Scientist: A tyrosine on a strand near the N-terminus of this bacterial damage-inducible protein meets two loops of our antibody Fv.

The target is: MNLYYTTQFKKDYKKIKKQNKDLNKLQDVIDILFNNIELNPKHNDHPLSGEWKGHRDCHIEPDWILIYRRTSDELILERTGSHSDLFK

The starting Fv is: VH: EVQLVQSGAEVKKPGSSVKVSCKASGGTLSDSVVSWVRQAPGQGLEWMGGIDLVLELTNYAQKFQGRVTITADESTSTAYMELSSLRSEDTAVYYCARLTTSEEEKKNLYWSWGQGTLVTVSS VL: NFMLTQPHSVSESPGKTVTISCTRSSGSISDNYVYWYQQRPGSAPTTVIYRNDKRPSGVPDRFSGSIDSSSNSASLTISGLKTEDEADYYCQSSGNTPPGYVFGGGTKLTVL

Colleague: That is Y5, touched by CDR-H2 and CDR-H3. Nothing here is measured; every structure and effect on binding is a model's prediction. Antibody residues carry HC or LC for heavy or light chain, numbered sequentially along each, and unprefixed residues are the target's.

Scientist: HC L55 in CDR-H2 rests against Y5, Y13 and I30, with a backbone hydrogen bond to Y13. Does HC L55->Y strengthen or weaken the complex?

Colleague: It is predicted to weaken it. The candidate has no reliable pose, but a larger ring probably crowds this hydrophobic patch.

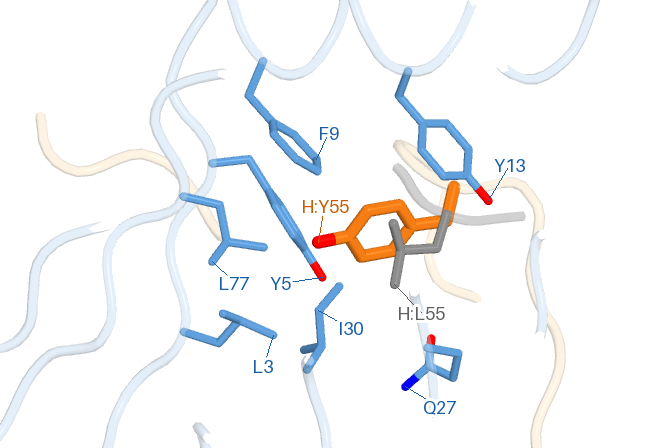
HC L55->Y is laid onto the parent's pose near Y5, Y13 and I30, with the old side chain gray, the new one orange and target residues blue. Only one of the repeated predictions is pictured each time, with dashes for its possible hydrogen bonds; the description keeps to bonds found in a majority of the models.

Scientist: HC D31 in CDR-H1 forms a salt bridge with K10. Is binding lost with HC D31->K?

Colleague: Yes, predicted binding declines. The new contacts are uncertain, though a lysine facing a lysine likely turns attraction into repulsion.

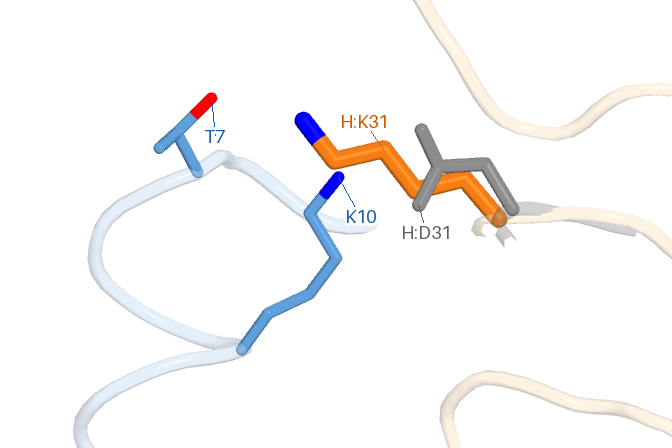
HC D31->K is laid onto the parent's pose beside T7 and K10.

Scientist: In CDR-H3, HC E103 touches Y4 and I76 and pairs with R69, while HC E104 hydrogen-bonds to T7. LC N96 in CDR-L3 has no stable contact. Label HC E103->F/HC E104->K/LC N96->T as gain, loss or neutral.

Colleague: A predicted loss, with no dependable structure. Removing the acid beside R69 may contribute, but the three mutations cannot be separated.

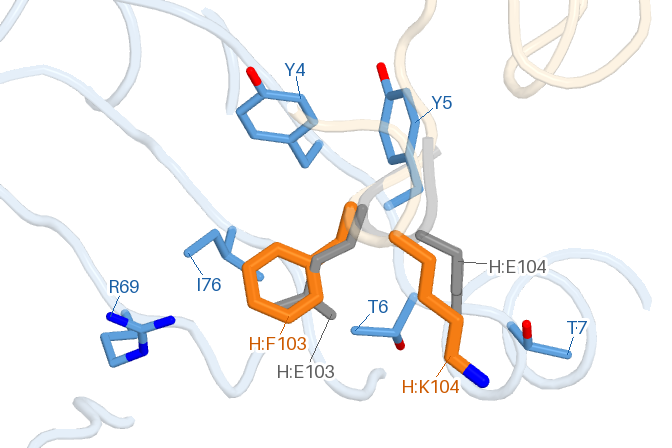
HC E103->F/HC E104->K is shown with Y4, T7, R69 and I76.

Scientist: LC D31 in CDR-L1 makes no lasting contact. If I introduce LC D31->K, what happens to binding?

Colleague: Predicted binding increases greatly, and this becomes the parent sequence. LC K31 forms a backbone-to-backbone hydrogen bond with M1. LC N96 gains a backbone hydrogen bond to N35, and LC P98 settles against L3 and F34. Since the lysine's own bond uses its backbone, the charge reversal may work indirectly, letting the light chain sit closer.

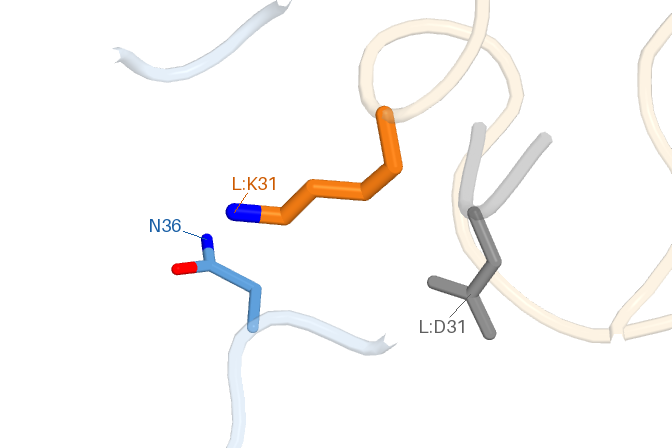
LC D31->K is shown with N36.

Scientist: HC V54 in CDR-H2 lies against Y5 and K10. Does HC V54->Y strengthen or weaken the complex?

Colleague: It weakens it severely in the prediction, leaving no trustworthy pose. The space between strand and helix seems too tight for a ring.

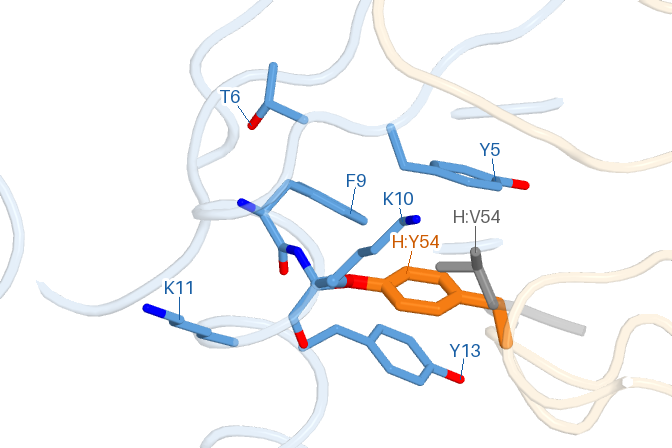
HC V54->Y is shown among Y5, F9, K10 and Y13.

Scientist: LC P98 in CDR-L3 now contacts L3 and F34. Is binding lost with LC P98->Y?

Colleague: No, it is predicted to be preserved, and the parent sequence stays. Tyrosine keeps both contacts and adds a backbone hydrogen bond to the target's D31, while LC Y35 bonds to N2. Either ring apparently covers this nonpolar surface adequately.

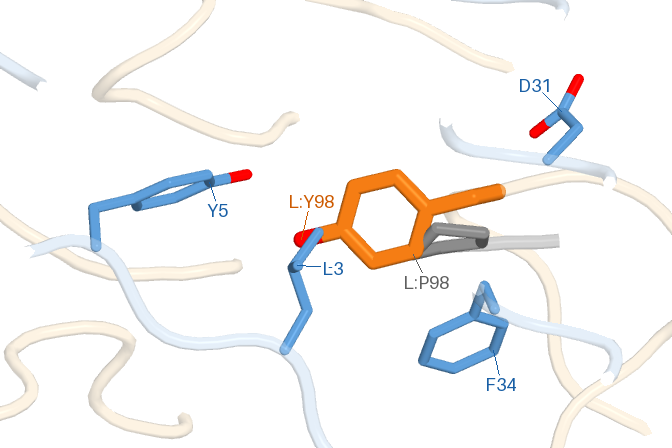
LC P98->Y is shown with the target's L3, D31 and F34.

Scientist: HC D52 in CDR-H2 touches and hydrogen-bonds to Y5. In CDR-L3, LC G95 grazes F34 and LC N96 has its backbone bond to N35. Is HC D52->M/LC G95->D/LC N96->F a gain, a loss or neutral?

Colleague: A large predicted loss, and the pose is unresolved. Methionine cannot reproduce aspartate's bond to Y5, and an acid may suit F34 poorly, but no single mutation can take the blame.

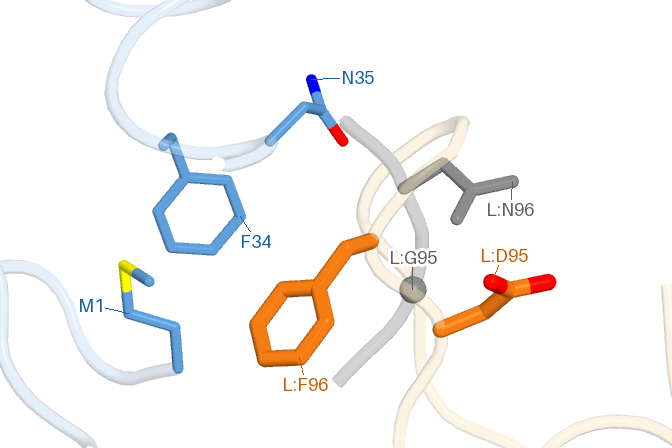
LC G95->D/LC N96->F is shown with M1, F34 and N35.

Scientist: HC E104 hydrogen-bonds to both the side chain and backbone of T7. What happens with HC E104->T?

Colleague: Predicted binding stays put, as does the parent sequence. Threonine makes no consistent contact, and HC E103 leaves I76. The T7 bonds seem to be worth little, perhaps because water can replace them.

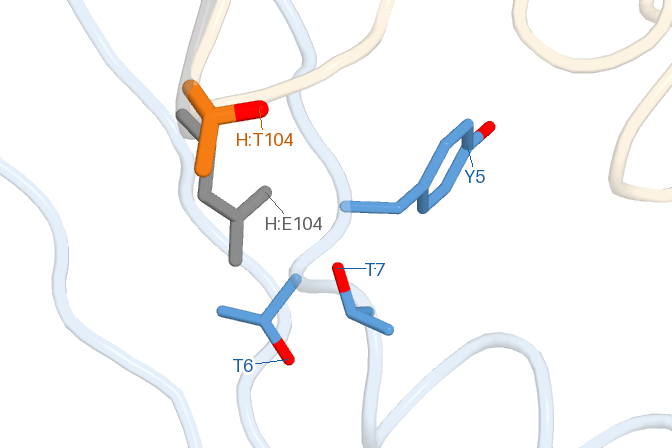
HC E104->T is shown beside Y5, T6 and T7.

Scientist: HC L55 sits against Y5 and Y13, keeping its backbone bond to Y13. Does HC L55->D strengthen or weaken the complex?

Colleague: It sharply weakens the modelled complex, and no clear pose emerges. Burying a charge among aromatic rings is probably costly. Taken with the tyrosine result, this suggests a need for a medium-sized nonpolar side chain.

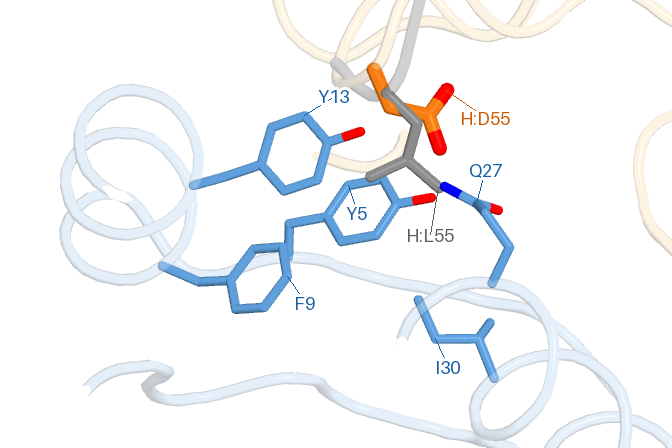
HC L55->D is laid onto the parent's pose near Y5, F9, Y13 and I30.

Scientist: Is binding lost with HC V54->W, replacing the valine against Y5 and K10?

Colleague: Yes, computed binding declines steeply. The geometry is uncertain, but tryptophan likely overfills the same space as tyrosine.

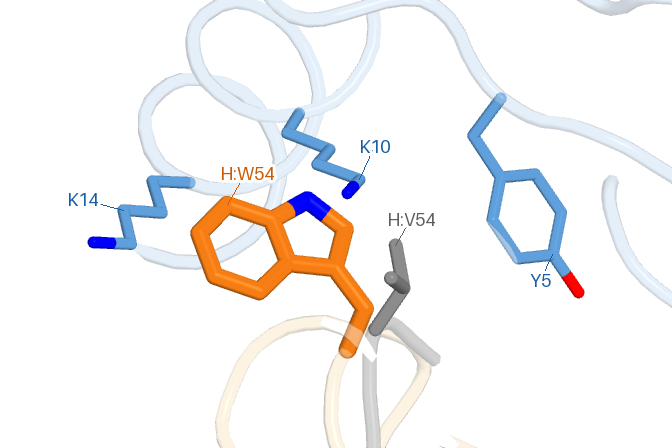
HC V54->W is shown with Y5, K10 and K14.

Scientist: LC S94 in CDR-L3 only brushes M1 and N2. How would you label LC S94->F: gain, loss or neutral?

Colleague: A predicted loss. Phenylalanine reaches F34, but HC E103 loses contact with T6 and I76, and HC E104 loses its bond to the T7 backbone. The added bulk may shift the way CDR-H3 sits.

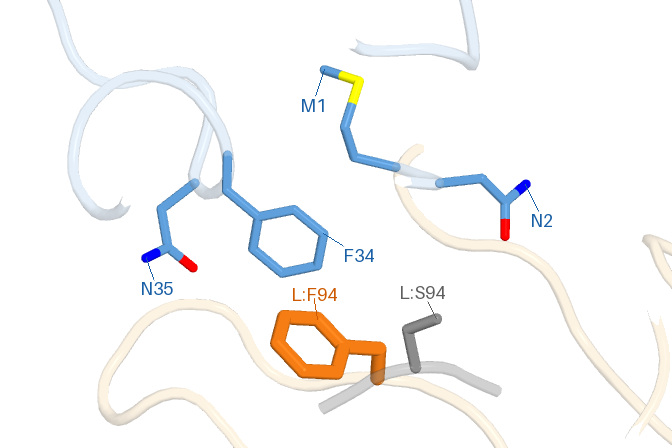
LC S94->F is shown with M1, N2, F34 and N35.

Scientist: HC V54 touches Y5 and K10, HC E104 bonds to T7, and LC K31 bonds to the M1 backbone. Suppose I introduce HC V54->G/HC E104->A/LC K31->T. What happens?

Colleague: Predicted binding decreases greatly, with no settled pose. Glycine may leave a cavity beside Y5, and threonine may undo the lysine's benefit, though their separate effects are unknown.

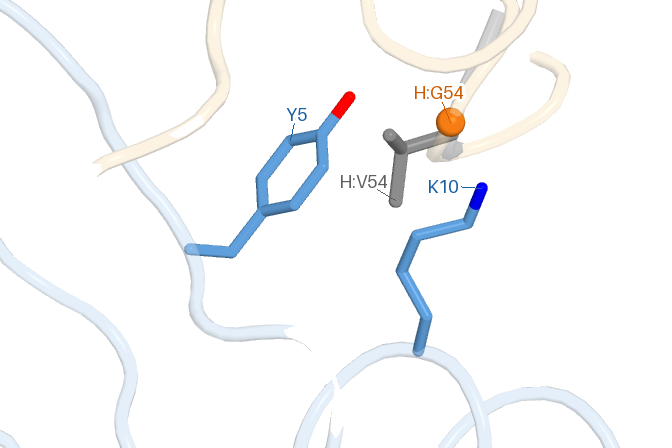
HC V54->G is shown with Y5 and K10.

Scientist: HC T101 in CDR-H3 lies against Y5, and their backbones share a hydrogen bond. Does HC T101->S strengthen or weaken the complex?

Colleague: Neither, by the prediction, so the parent sequence keeps threonine. Serine retains both interactions, and LC Y33 gains contact and a hydrogen bond with E74. Threonine's methyl group appears dispensable.

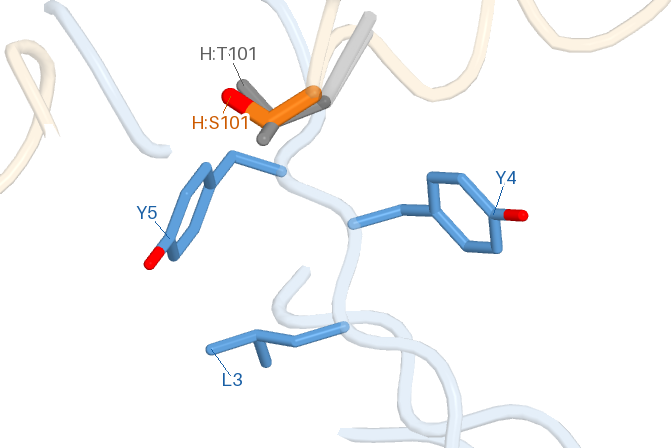
HC T101->S is shown alongside L3, Y4 and Y5.

Scientist: HC L57 in CDR-H2 just skims Q27. Is binding lost with HC L57->R?

Colleague: No, a large gain is predicted, and this candidate becomes the parent sequence. Arginine lies along Q27 and forms a salt bridge with the target's D31. Its long chain probably supplies packing while carrying a positive charge to an acid on that helix.

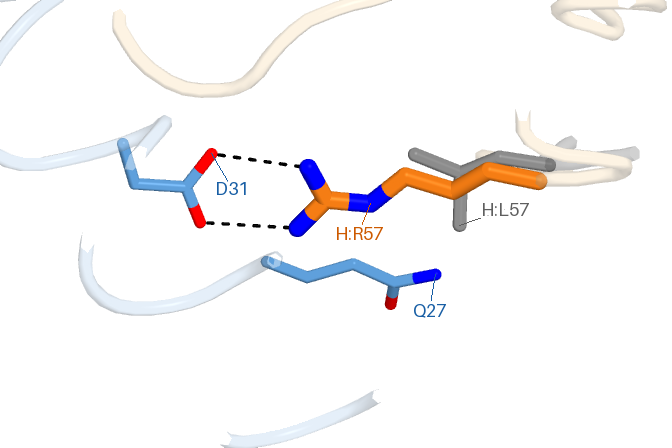
HC L57->R is shown with the target's Q27 and D31.

Scientist: HC T101 still has its packing and backbone bond with Y5. Label HC T101->E as gain, loss or neutral.

Colleague: A large predicted loss. Both Y5 interactions survive, and LC N32 and LC Y33 even add hydrogen bonds, to M1 and to N2 and E74 respectively, while HC E103 leaves T6. These contacts don't explain the drop. Possibly a spot that accepts small, neutral threonine or serine penalizes a longer, charged side chain.

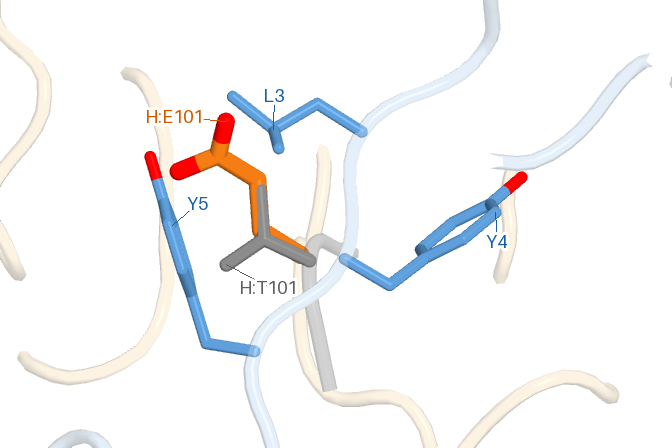
HC T101->E is shown alongside L3, Y4 and Y5.

Scientist: HC L109 in CDR-H3 scarcely reaches Y4. In CDR-L1, LC S30 has no regular partner, while LC Y33 touches N2 and D73 and hydrogen-bonds to the latter. What happens with HC L109->S/LC S30->G/LC Y33->A?

Colleague: Predicted binding increases, and all three mutations enter the parent sequence. HC S109 contacts and hydrogen-bonds to Y4, LC G30 stays free, and LC A33 only grazes M1 and N2. HC K106 and LC R51 gain packing against E74, although HC K106 nears the like-charged R69 and HC E104 loses its bond to the T7 backbone. Smaller side chains may let the loops nestle closer, but the credit belongs to the set.

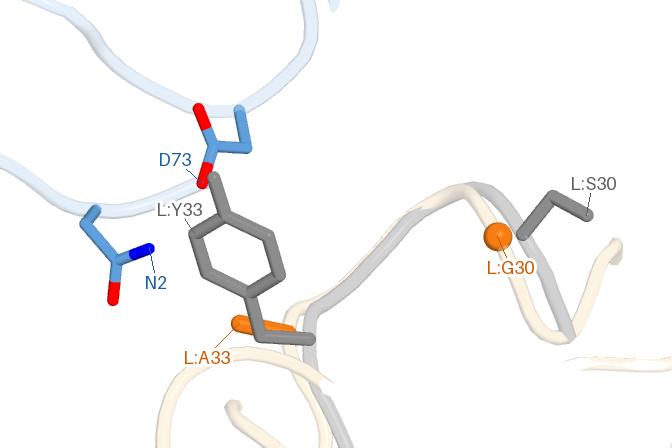
LC S30->G/LC Y33->A is shown with N2 and D73.

Scientist: Which candidate is best overall?

Colleague: The one carrying HC L57->R/HC L109->S/LC S30->G/LC D31->K/LC Y33->A. It is predicted to bind far better than the start, with a confidently modelled interface.

Its sequence is: VH: EVQLVQSGAEVKKPGSSVKVSCKASGGTLSDSVVSWVRQAPGQGLEWMGGIDLVLERTNYAQKFQGRVTITADESTSTAYMELSSLRSEDTAVYYCARLTTSEEEKKNSYWSWGQGTLVTVSS VL: NFMLTQPHSVSESPGKTVTISCTRSSGSIGKNAVYWYQQRPGSAPTTVIYRNDKRPSGVPDRFSGSIDSSSNSASLTISGLKTEDEADYYCQSSGNTPPGYVFGGGTKLTVL

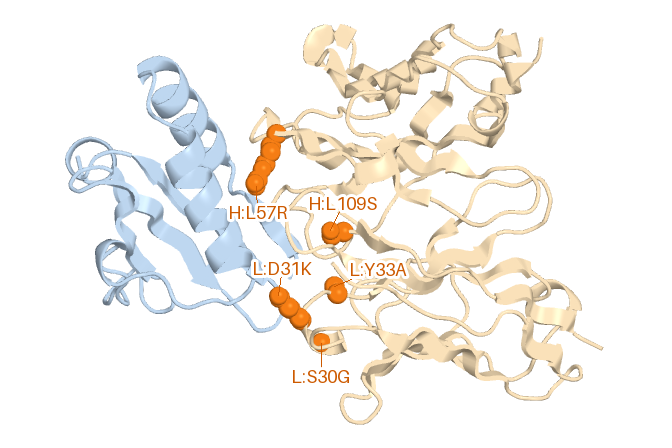
The whole final complex is shown with the target pale blue, the binder pale orange and side chains that differ from the start as orange spheres.

Scientist: So what does this target want from a binder?

Colleague: The predictions favor a snug fit around Y5: a hydrogen-bond acceptor at HC D52, compact aliphatic side chains at HC V54 and HC L55, and a small neutral residue at HC T101. In the final design, both HC T101 and HC E103 pair with the Y5 backbone.

Around that core they favor complementary charges. The acids HC D31, HC E56 and HC E103 meet K10, K17 and R69 respectively. Among the bases, HC R57 meets the target's D31, HC K106 meets E74, and LC R51 meets D73 and E74. Lysine is preferred to aspartate at LC K31, which ends up bonding to both M1 and N35. LC P98 covers L3 and F34, where tyrosine also serves, and the small residues HC S109, LC G30 and LC A33 are favored as a group. HC E104 can give way to threonine.

They disfavor large rings at HC V54, HC L55 and LC S94, acids at HC L55 and HC T101, and a positive charge facing K10. Extra hydrogen bonds alone do not ensure better predicted binding; the side chain's size and charge must also suit its surroundings.